Fitting a Minibinder to an Acidic Helical Surface

How does a small protein hold on to a surface covered in glutamates? Their carboxylates are comfortable in water, and a binder that displaces that water has to offer something in return. This was the problem posed by a DUF1090 domain-containing protein from an unclassified Pseudomonas, whose helical site mixed many acids with a few basic and nonpolar side chains.

The target sequence, possibly one domain of the protein, was: MIRQLSLLALLVASTAFSFADSGVSGCAAKRQTLQEKIEIARQHHNPDQVAGLQQALAQVEAHCHDGALQAERQAEIDEARQEIEQREMDLRDALSKGDPDKIAKRQAKLAEARAELEQAEAELAR

The starting minibinder, 63 residues in three helices, was: QKSSSSEKKEKKIMKILIYILKNAKKMSGKEMLSRLRAAAARSEDVTIRREIRKLKKMVRKKD

Computed backbone of the complex, before any changes:
Amino acid sequence: MIRQLSLLALLVASTAFSFADSGVSGCAAKRQTLQEKIEIARQHHNPDQVAGLQQALAQVEAHCHDGALQAERQAEIDEARQEIEQREMDLRDALSKGDPDKIAKRQAKLAEARAELEQAEAELAR
Amino acid sequence: QKSSSSEKKEKKIMKILIYILKNAKKMSGKEMLSRLRAAAARSEDVTIRREIRKLKKMVRKKD
Repeated sequence: MIRQLSLLALLVASTAFSFADSGVSGCAAKRQTLQEKIEIARQHHNPDQVAGLQQALAQVEAHCHDGALQAERQAEIDEARQEIEQREMDLRDALSKGDPDKIAKRQAKLAEARAELEQAEAELAR
Repeated sequence: QKSSSSEKKEKKIMKILIYILKNAKKMSGKEMLSRLRAAAARSEDVTIRREIRKLKKMVRKKD
């Protein structure tokens, strides 16, 4: 009971902090910020700053990819598969011991793990 | 223009997580995992998705 509240307090605190920073992390946001800085530097007649900012923009366009989101979605799939393997081992263990209540619980946990993989695969395909 | 739509999605995710916090005593681990999965599916922010994944792991260990 108290442990569930502690988990959720950590969850809310972590996500609130992440939300405060989320607007600066995307490739589109980085590109737009640099374009705005280039325009300001041009208005102030600072050609060395314009050149430096243009090089920074070129590096973002060449190297900044929204592939980090795809890599995270793939990691979610990999973890879901690992969970299925663990739940299959748990079920085999319960079957070897012949405890009908544990067998039913392990079957339910395995079904939940398979649903998690199915959802993660659907998100990657989008 | 984009930031307005992204901010609406992030506010929805925060409401889901706050709802889980407010109802934790009544909510099973299975239900917590389902709502965390939905919150992650709404997020396009890698940091938020990673944190939700960590929390799903914690819920699974307790369950």

Every structure here, and every rise or fall in binding, was a computed prediction that no measurement checked.

At the start, the binder's second and third helices faced the acids with arginines and lysines, while its first helix lay against a nonpolar target stretch from L8 to F19. Each variant was made from the running best, initially this design, and compared with it. All mutations were in the binder.

The first variant carried A40→S in the second helix, and computed binding stayed about level. The alanine had no steady partner, and the serine only grazed target E76. The mutation was not kept.

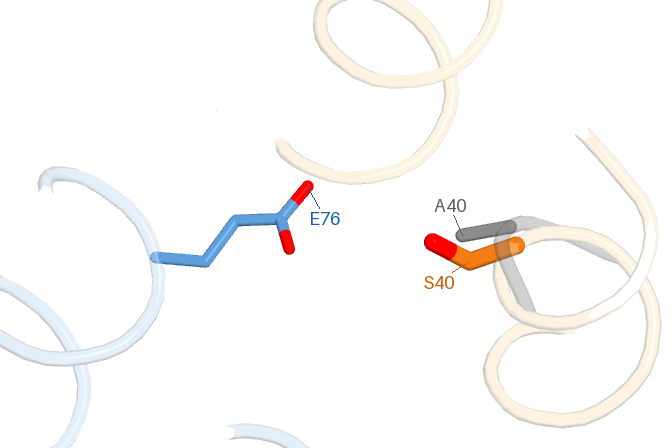
A40→S is shown near target E76, with the old side chain gray, the new one orange and the target blue. Only one of the repeated predictions is pictured each time, with dashes for its possible hydrogen bonds; some don't hold up in repeat predictions, and the text doesn't count them.

Next came L21→Y in the first helix, E51→D in the third and K62→Y in the tail, and computed binding hardly moved. Y21 extended the leucine's contact with target L8 to A9 and V12. Where E51 had brushed target S14, D51 formed a salt bridge with target R3 and a hydrogen bond to Q4. Position 62 stayed unengaged. The binder shifted, however, losing contacts with target L7 and K109, which may have cancelled the gains.

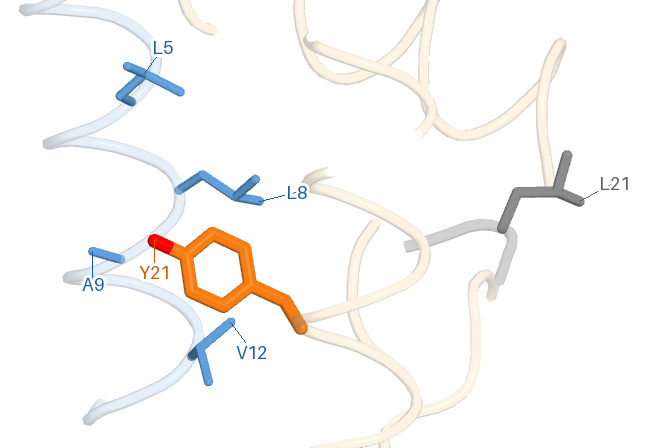
L21→Y is shown near target L5, L8, A9 and V12, with the old binder laid onto the new pose.

With R50→K in the third helix, computed binding was essentially unchanged. Lysine still rested against target E72 but lacked the arginine's salt bridge, and a shift took binder L55 away from target L11. That salt bridge appeared dispensable.

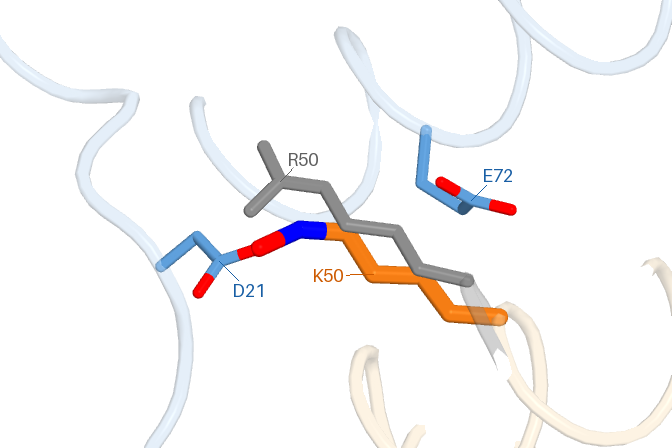
R50→K is shown with target D21 and E72.

The neighboring mutation R49→Y, made alone, sent computed binding sharply down. The arginine had formed salt bridges with target E76 and E123, despite lying near the like charge of target R73. Tyrosine removed that repulsion but also the attraction, a possible cost in this setting. The variant could not be placed reliably, so its contacts were unknown.

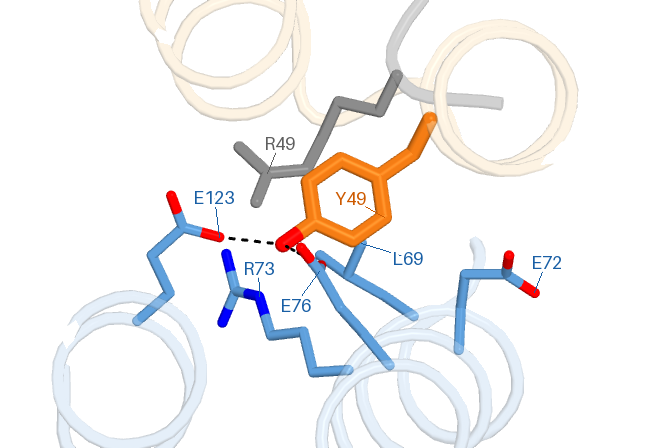
R49→Y is shown among target L69, E72, R73, E76 and E123.

When A41→L in the second helix joined R49→Q and R60→K in the third, computed binding went down. A41 had lightly touched target Q119 and E123, while R60 had lain against target E83 and paired with E116. No dependable complex emerged. Losing the charge at 49 or crowding position 41 could have contributed, but the effects were inseparable.

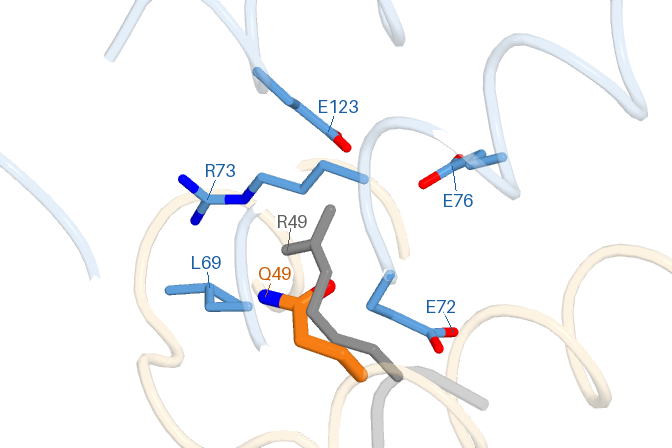
R49→Q is shown among target L69, E72, R73, E76 and E123.

The combination L21→K, R50→L and R53→Y drove computed binding far down. It put a charge where leucine had met target L8, and removed third-helix arginines that had paired with target E72 and, in the case of R53, E79. Both kinds of mismatch were plausible causes, with no trustworthy arrangement to decide between them. The starting design remained the running best.

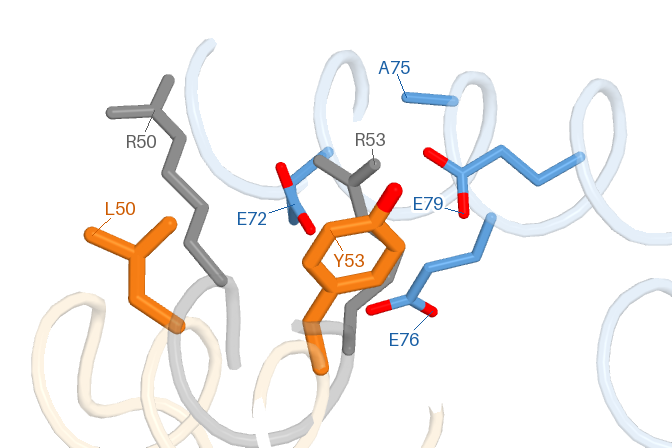
R53→Y and R50→L are laid onto the earlier pose beside target E72, A75, E76 and E79.

The next variant combined K30→A in the second helix with R49→Y and K57→R in the third, and computed binding went up. A30 gave up the lysine's contact with target E112. Y49 traded the arginine's salt bridges for packing against target L69, E72 and R73 and a hydrogen bond to E123. An aromatic ring can lie along the carbon stems of charged side chains in this way. R57 kept the lysine's salt bridge to target E79 and added close packing there.

Elsewhere, backbone hydrogen bonds linked binder A41 to target E123 and R126, and binder S43 to target R73, while binder R60 lost its hold on target E83 and E116. Since R49→Y alone had been strongly unfavorable, its effect seemed to depend on its companions. All three mutations entered the running best.

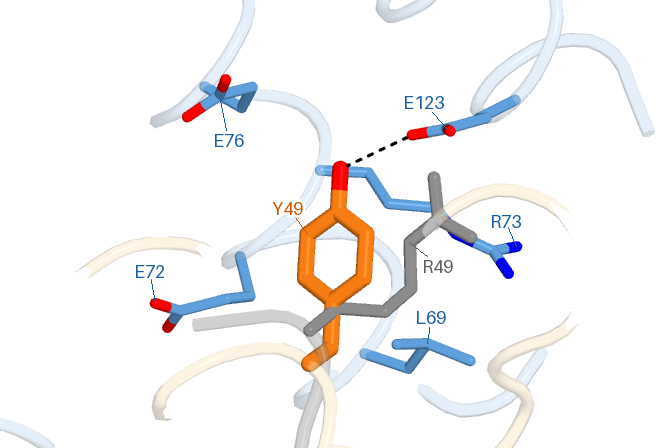
R49→Y is shown with target L69, E72, R73, E76 and E123, with the old binder laid onto the new pose.

On this background, R37→K in the second helix, D45→N in the following loop and K56→F in the third helix brought computed binding steeply down. R37 had paired with target E112 and E116 and contacted Q119, K56 had paired with target E76 and E116, and D45 had merely skimmed target L69. The new geometry was uncertain, but phenylalanine cannot form a salt bridge, and lysine lacks arginine's broad hydrogen-bonding group, so a weaker grip around E116 was a reasonable guess.

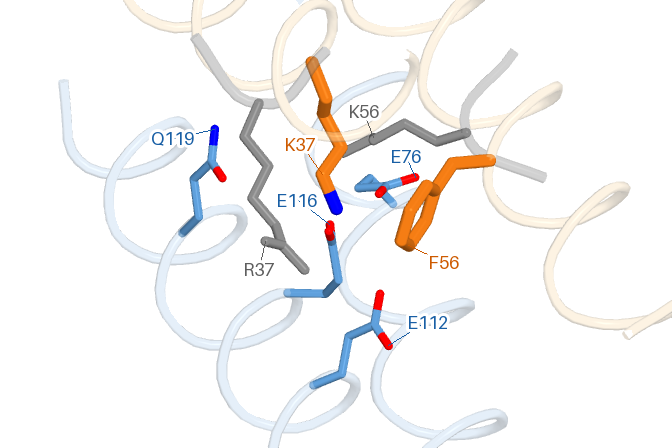
R37→K and K56→F are laid onto the earlier pose near target E76, E112, E116 and Q119.

With R37→Y, R42→Y and K56→E, computed binding fell a long way. R42, in the second helix, had no steady target contact. The other mutations removed one positive charge and reversed another beside target E116, which probably disfavored this acidic patch, although no reliable structure was available to show it.

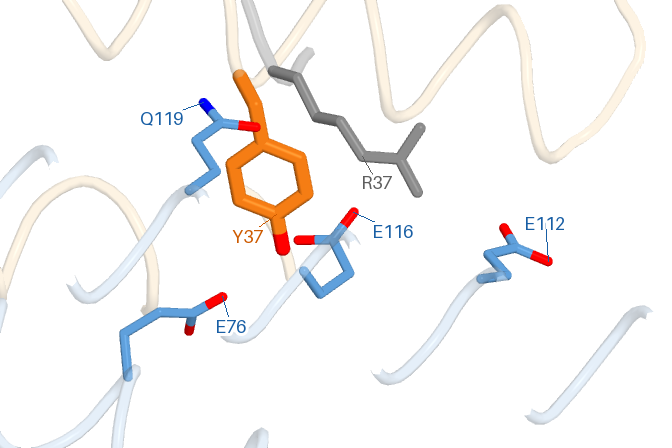
R37→Y is laid onto the earlier pose near target E76, E112, E116 and Q119.

The single loop mutation S43→Q produced a large drop in computed binding. The serine's link to target R73 had been a backbone hydrogen bond, and the variant's placement was unresolved, so the contacts did not explain the loss. Perhaps the turn needed a small side chain to keep its shape.

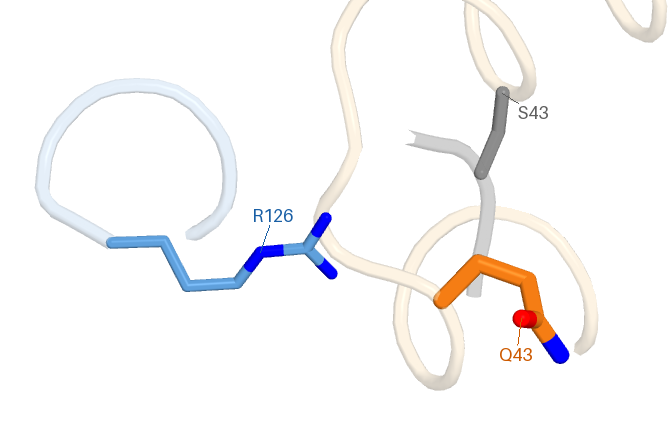
S43→Q is laid onto the earlier pose near target R126.

After R37→E, R42→Q and V46→T, computed binding was far lower. Glutamate put a negative charge where arginine had met target E112 and E116. Threonine put a hydroxyl where valine, at the start of the third helix, had nestled against target A68, L69 and E72. Either could have hurt, and an indirect effect at 42 remained possible, as the complex could not be modelled with confidence.

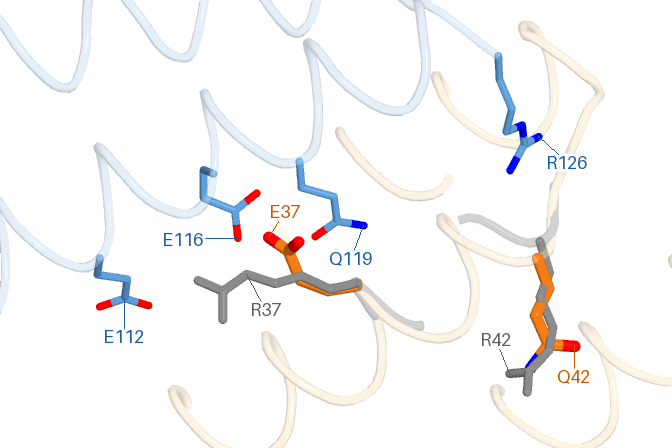
R37→E and R42→Q are laid onto the earlier pose near target E112, E116, Q119 and R126.

Combining D45→A, Y49→R and the terminal mutation D63→E took computed binding sharply down. D45 had been peripheral, Y49 had covered the patch around target L69, and D63 had shared a backbone hydrogen bond with target K109. Loss of the ring was a natural suspect, but it was not isolated, and the new contacts could not be established.

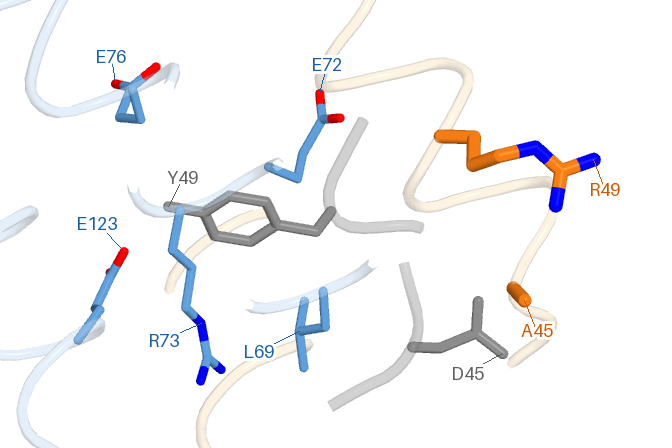
Y49→R and D45→A are laid onto the earlier pose near target L69, E72, R73, E76 and E123.

D63→A by itself left computed binding about where it was. The hydrogen bond with target K109 gave way to a glancing contact, suggesting that the binder's terminus contributed little. The running best still carried only K30→A, R49→Y and K57→R.

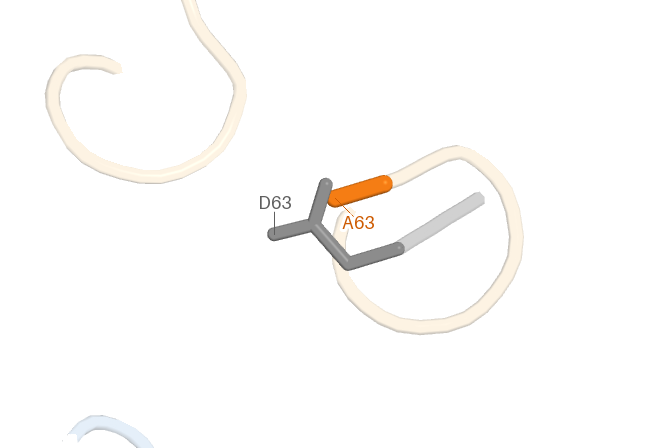
D63→A is shown with the old binder laid onto the new pose and no target residue close enough to draw.

Then A40→S was tried again, and computed binding rose. In this background the alanine just reached target E123, and the serine hydroxyl could donate a hydrogen bond to that carboxylate. The first helix also gained contacts with target A9, A16 and F19. The same mutation had been neutral at the start, so the intervening changes had probably brought a suitable partner within reach. S40 was carried forward.

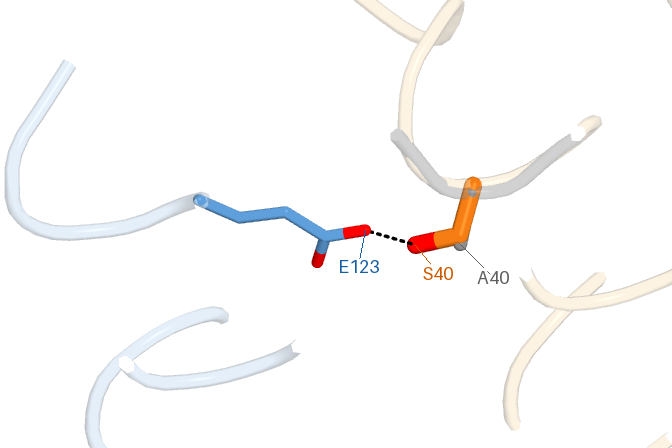
A40→S is shown beside target E123, with the old binder laid onto the new pose.

Repeating R50→K on this running best made no appreciable difference to computed binding. Once more, contact with target E72 survived and the salt bridge did not. The arginine stayed.

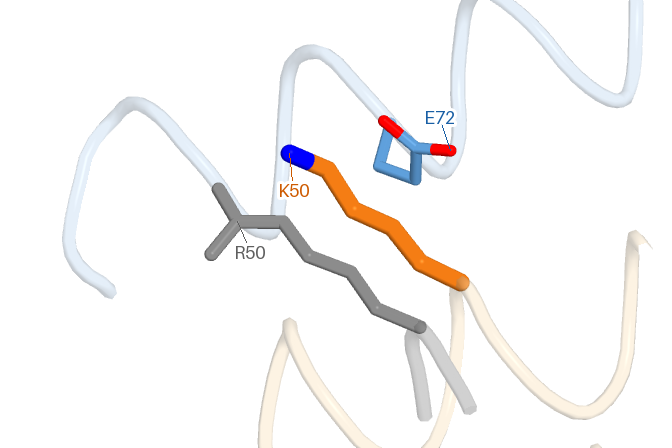
R50→K is shown beside target E72.

The reversal Y49→R, now on its own, lowered computed binding. Tyrosine had lain across target L69, E72, R73 and E76 and hydrogen-bonded to E123. Arginine recovered salt bridges with E76 and E123, but again sat close to the positive R73. The binder shifted, gaining contacts with target E79 and E83 and losing some with T15 and F19. Tyrosine was retained. Its packing apparently outweighed charge pairing here, though the preference had been the opposite in the starting design.

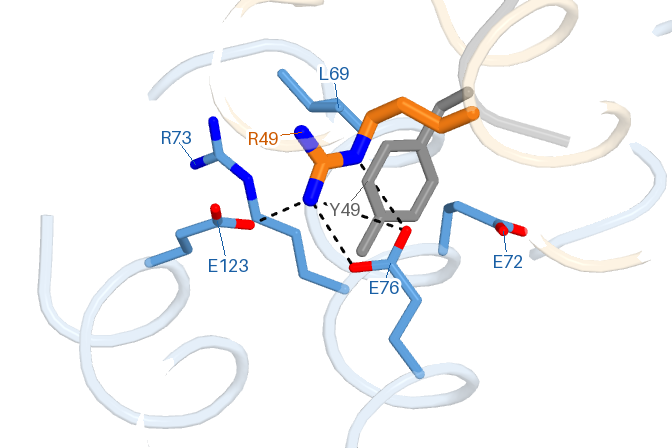
Y49→R is shown among target L69, E72, R73, E76 and E123.

With Y19→W in the first helix and R50→K and V59→A in the third, computed binding went up. Neither aromatic residue at 19 steadily touched the target, K50 again lacked the salt bridge to target E72, and A59 lost the valine's faint contact with target L8. These local changes did not explain the gain. The binder moved, however, so that its R53 hydrogen-bonded to the backbone of target A75 and its R60 formed a salt bridge with target E83, while first-helix contacts with target A16 and F19 were lost. Better seating of the third helix may have been responsible. No single mutation could be credited, and all three were kept.

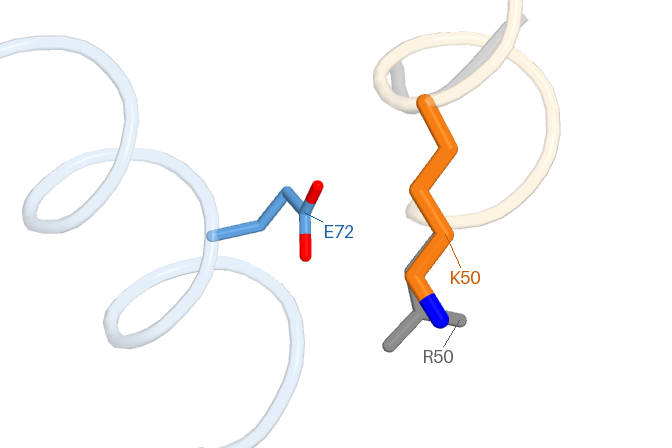
R50→K is shown next to target E72.

S4→K and S6→A in the first helix, together with D45→N in the loop, left computed binding roughly steady. Positions 4 and 6 had no lasting target contact before or after, and N45 brushed target L69 just as the aspartate had. These mutations were not adopted.

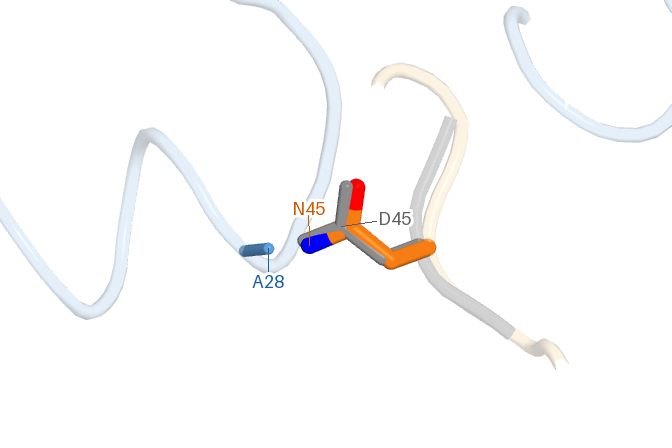
D45→N is shown with target A28, with the old binder laid onto the new pose.

The best design overall therefore carried Y19→W, K30→A, A40→S, R49→Y, R50→K, K57→R and V59→A. Its computed binding was far above that of the start, and its interface was predicted with confidence.

Its sequence was: QKSSSSEKKEKKIMKILIWILKNAKKMSGAEMLSRLRAASARSEDVTIYKEIRKLKRMARKKD

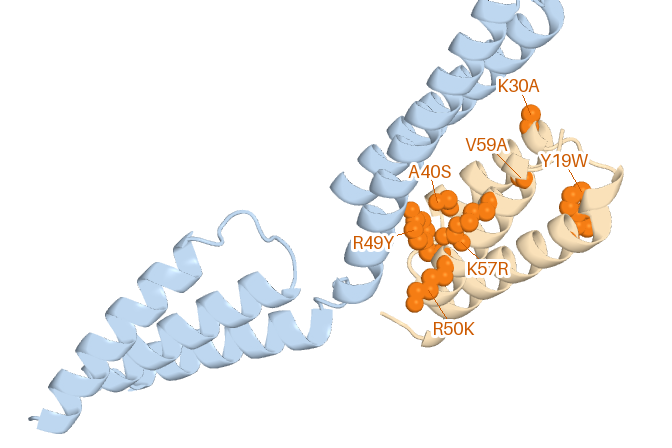
The final complex is shown with the target pale blue, the binder pale orange and the side chains that differ from the start as orange spheres.

What did this target want from a binder? The predictions favored long, positive side chains along its acids: binder R37 and K56 at target E116, R53 among target E72, E76 and E79, and R57 and R60 toward target E79 and E83. Binder position 50 accepted either lysine or arginine. Beside these charges, the favored design placed nonpolar V46 against target A68 and L69, and aromatic Y49 across target L69, E72, R73 and E76, although tyrosine was favored only in designs that also had A30 and R57. Small binder residues suited the nearby turn, with S40 offering a hydroxyl to target E123, and A41 and S43 taking part in backbone hydrogen bonds.

The predictions disfavored glutamine at binder position 43 and a return to arginine at 49 once the tyrosine was seated. They also argued against replacing binder R37, R53 or K56, though that evidence came only from combined mutations. Changes at the binder's ends offered little, and the modelled interface rested on its second and third helices and the turn between them.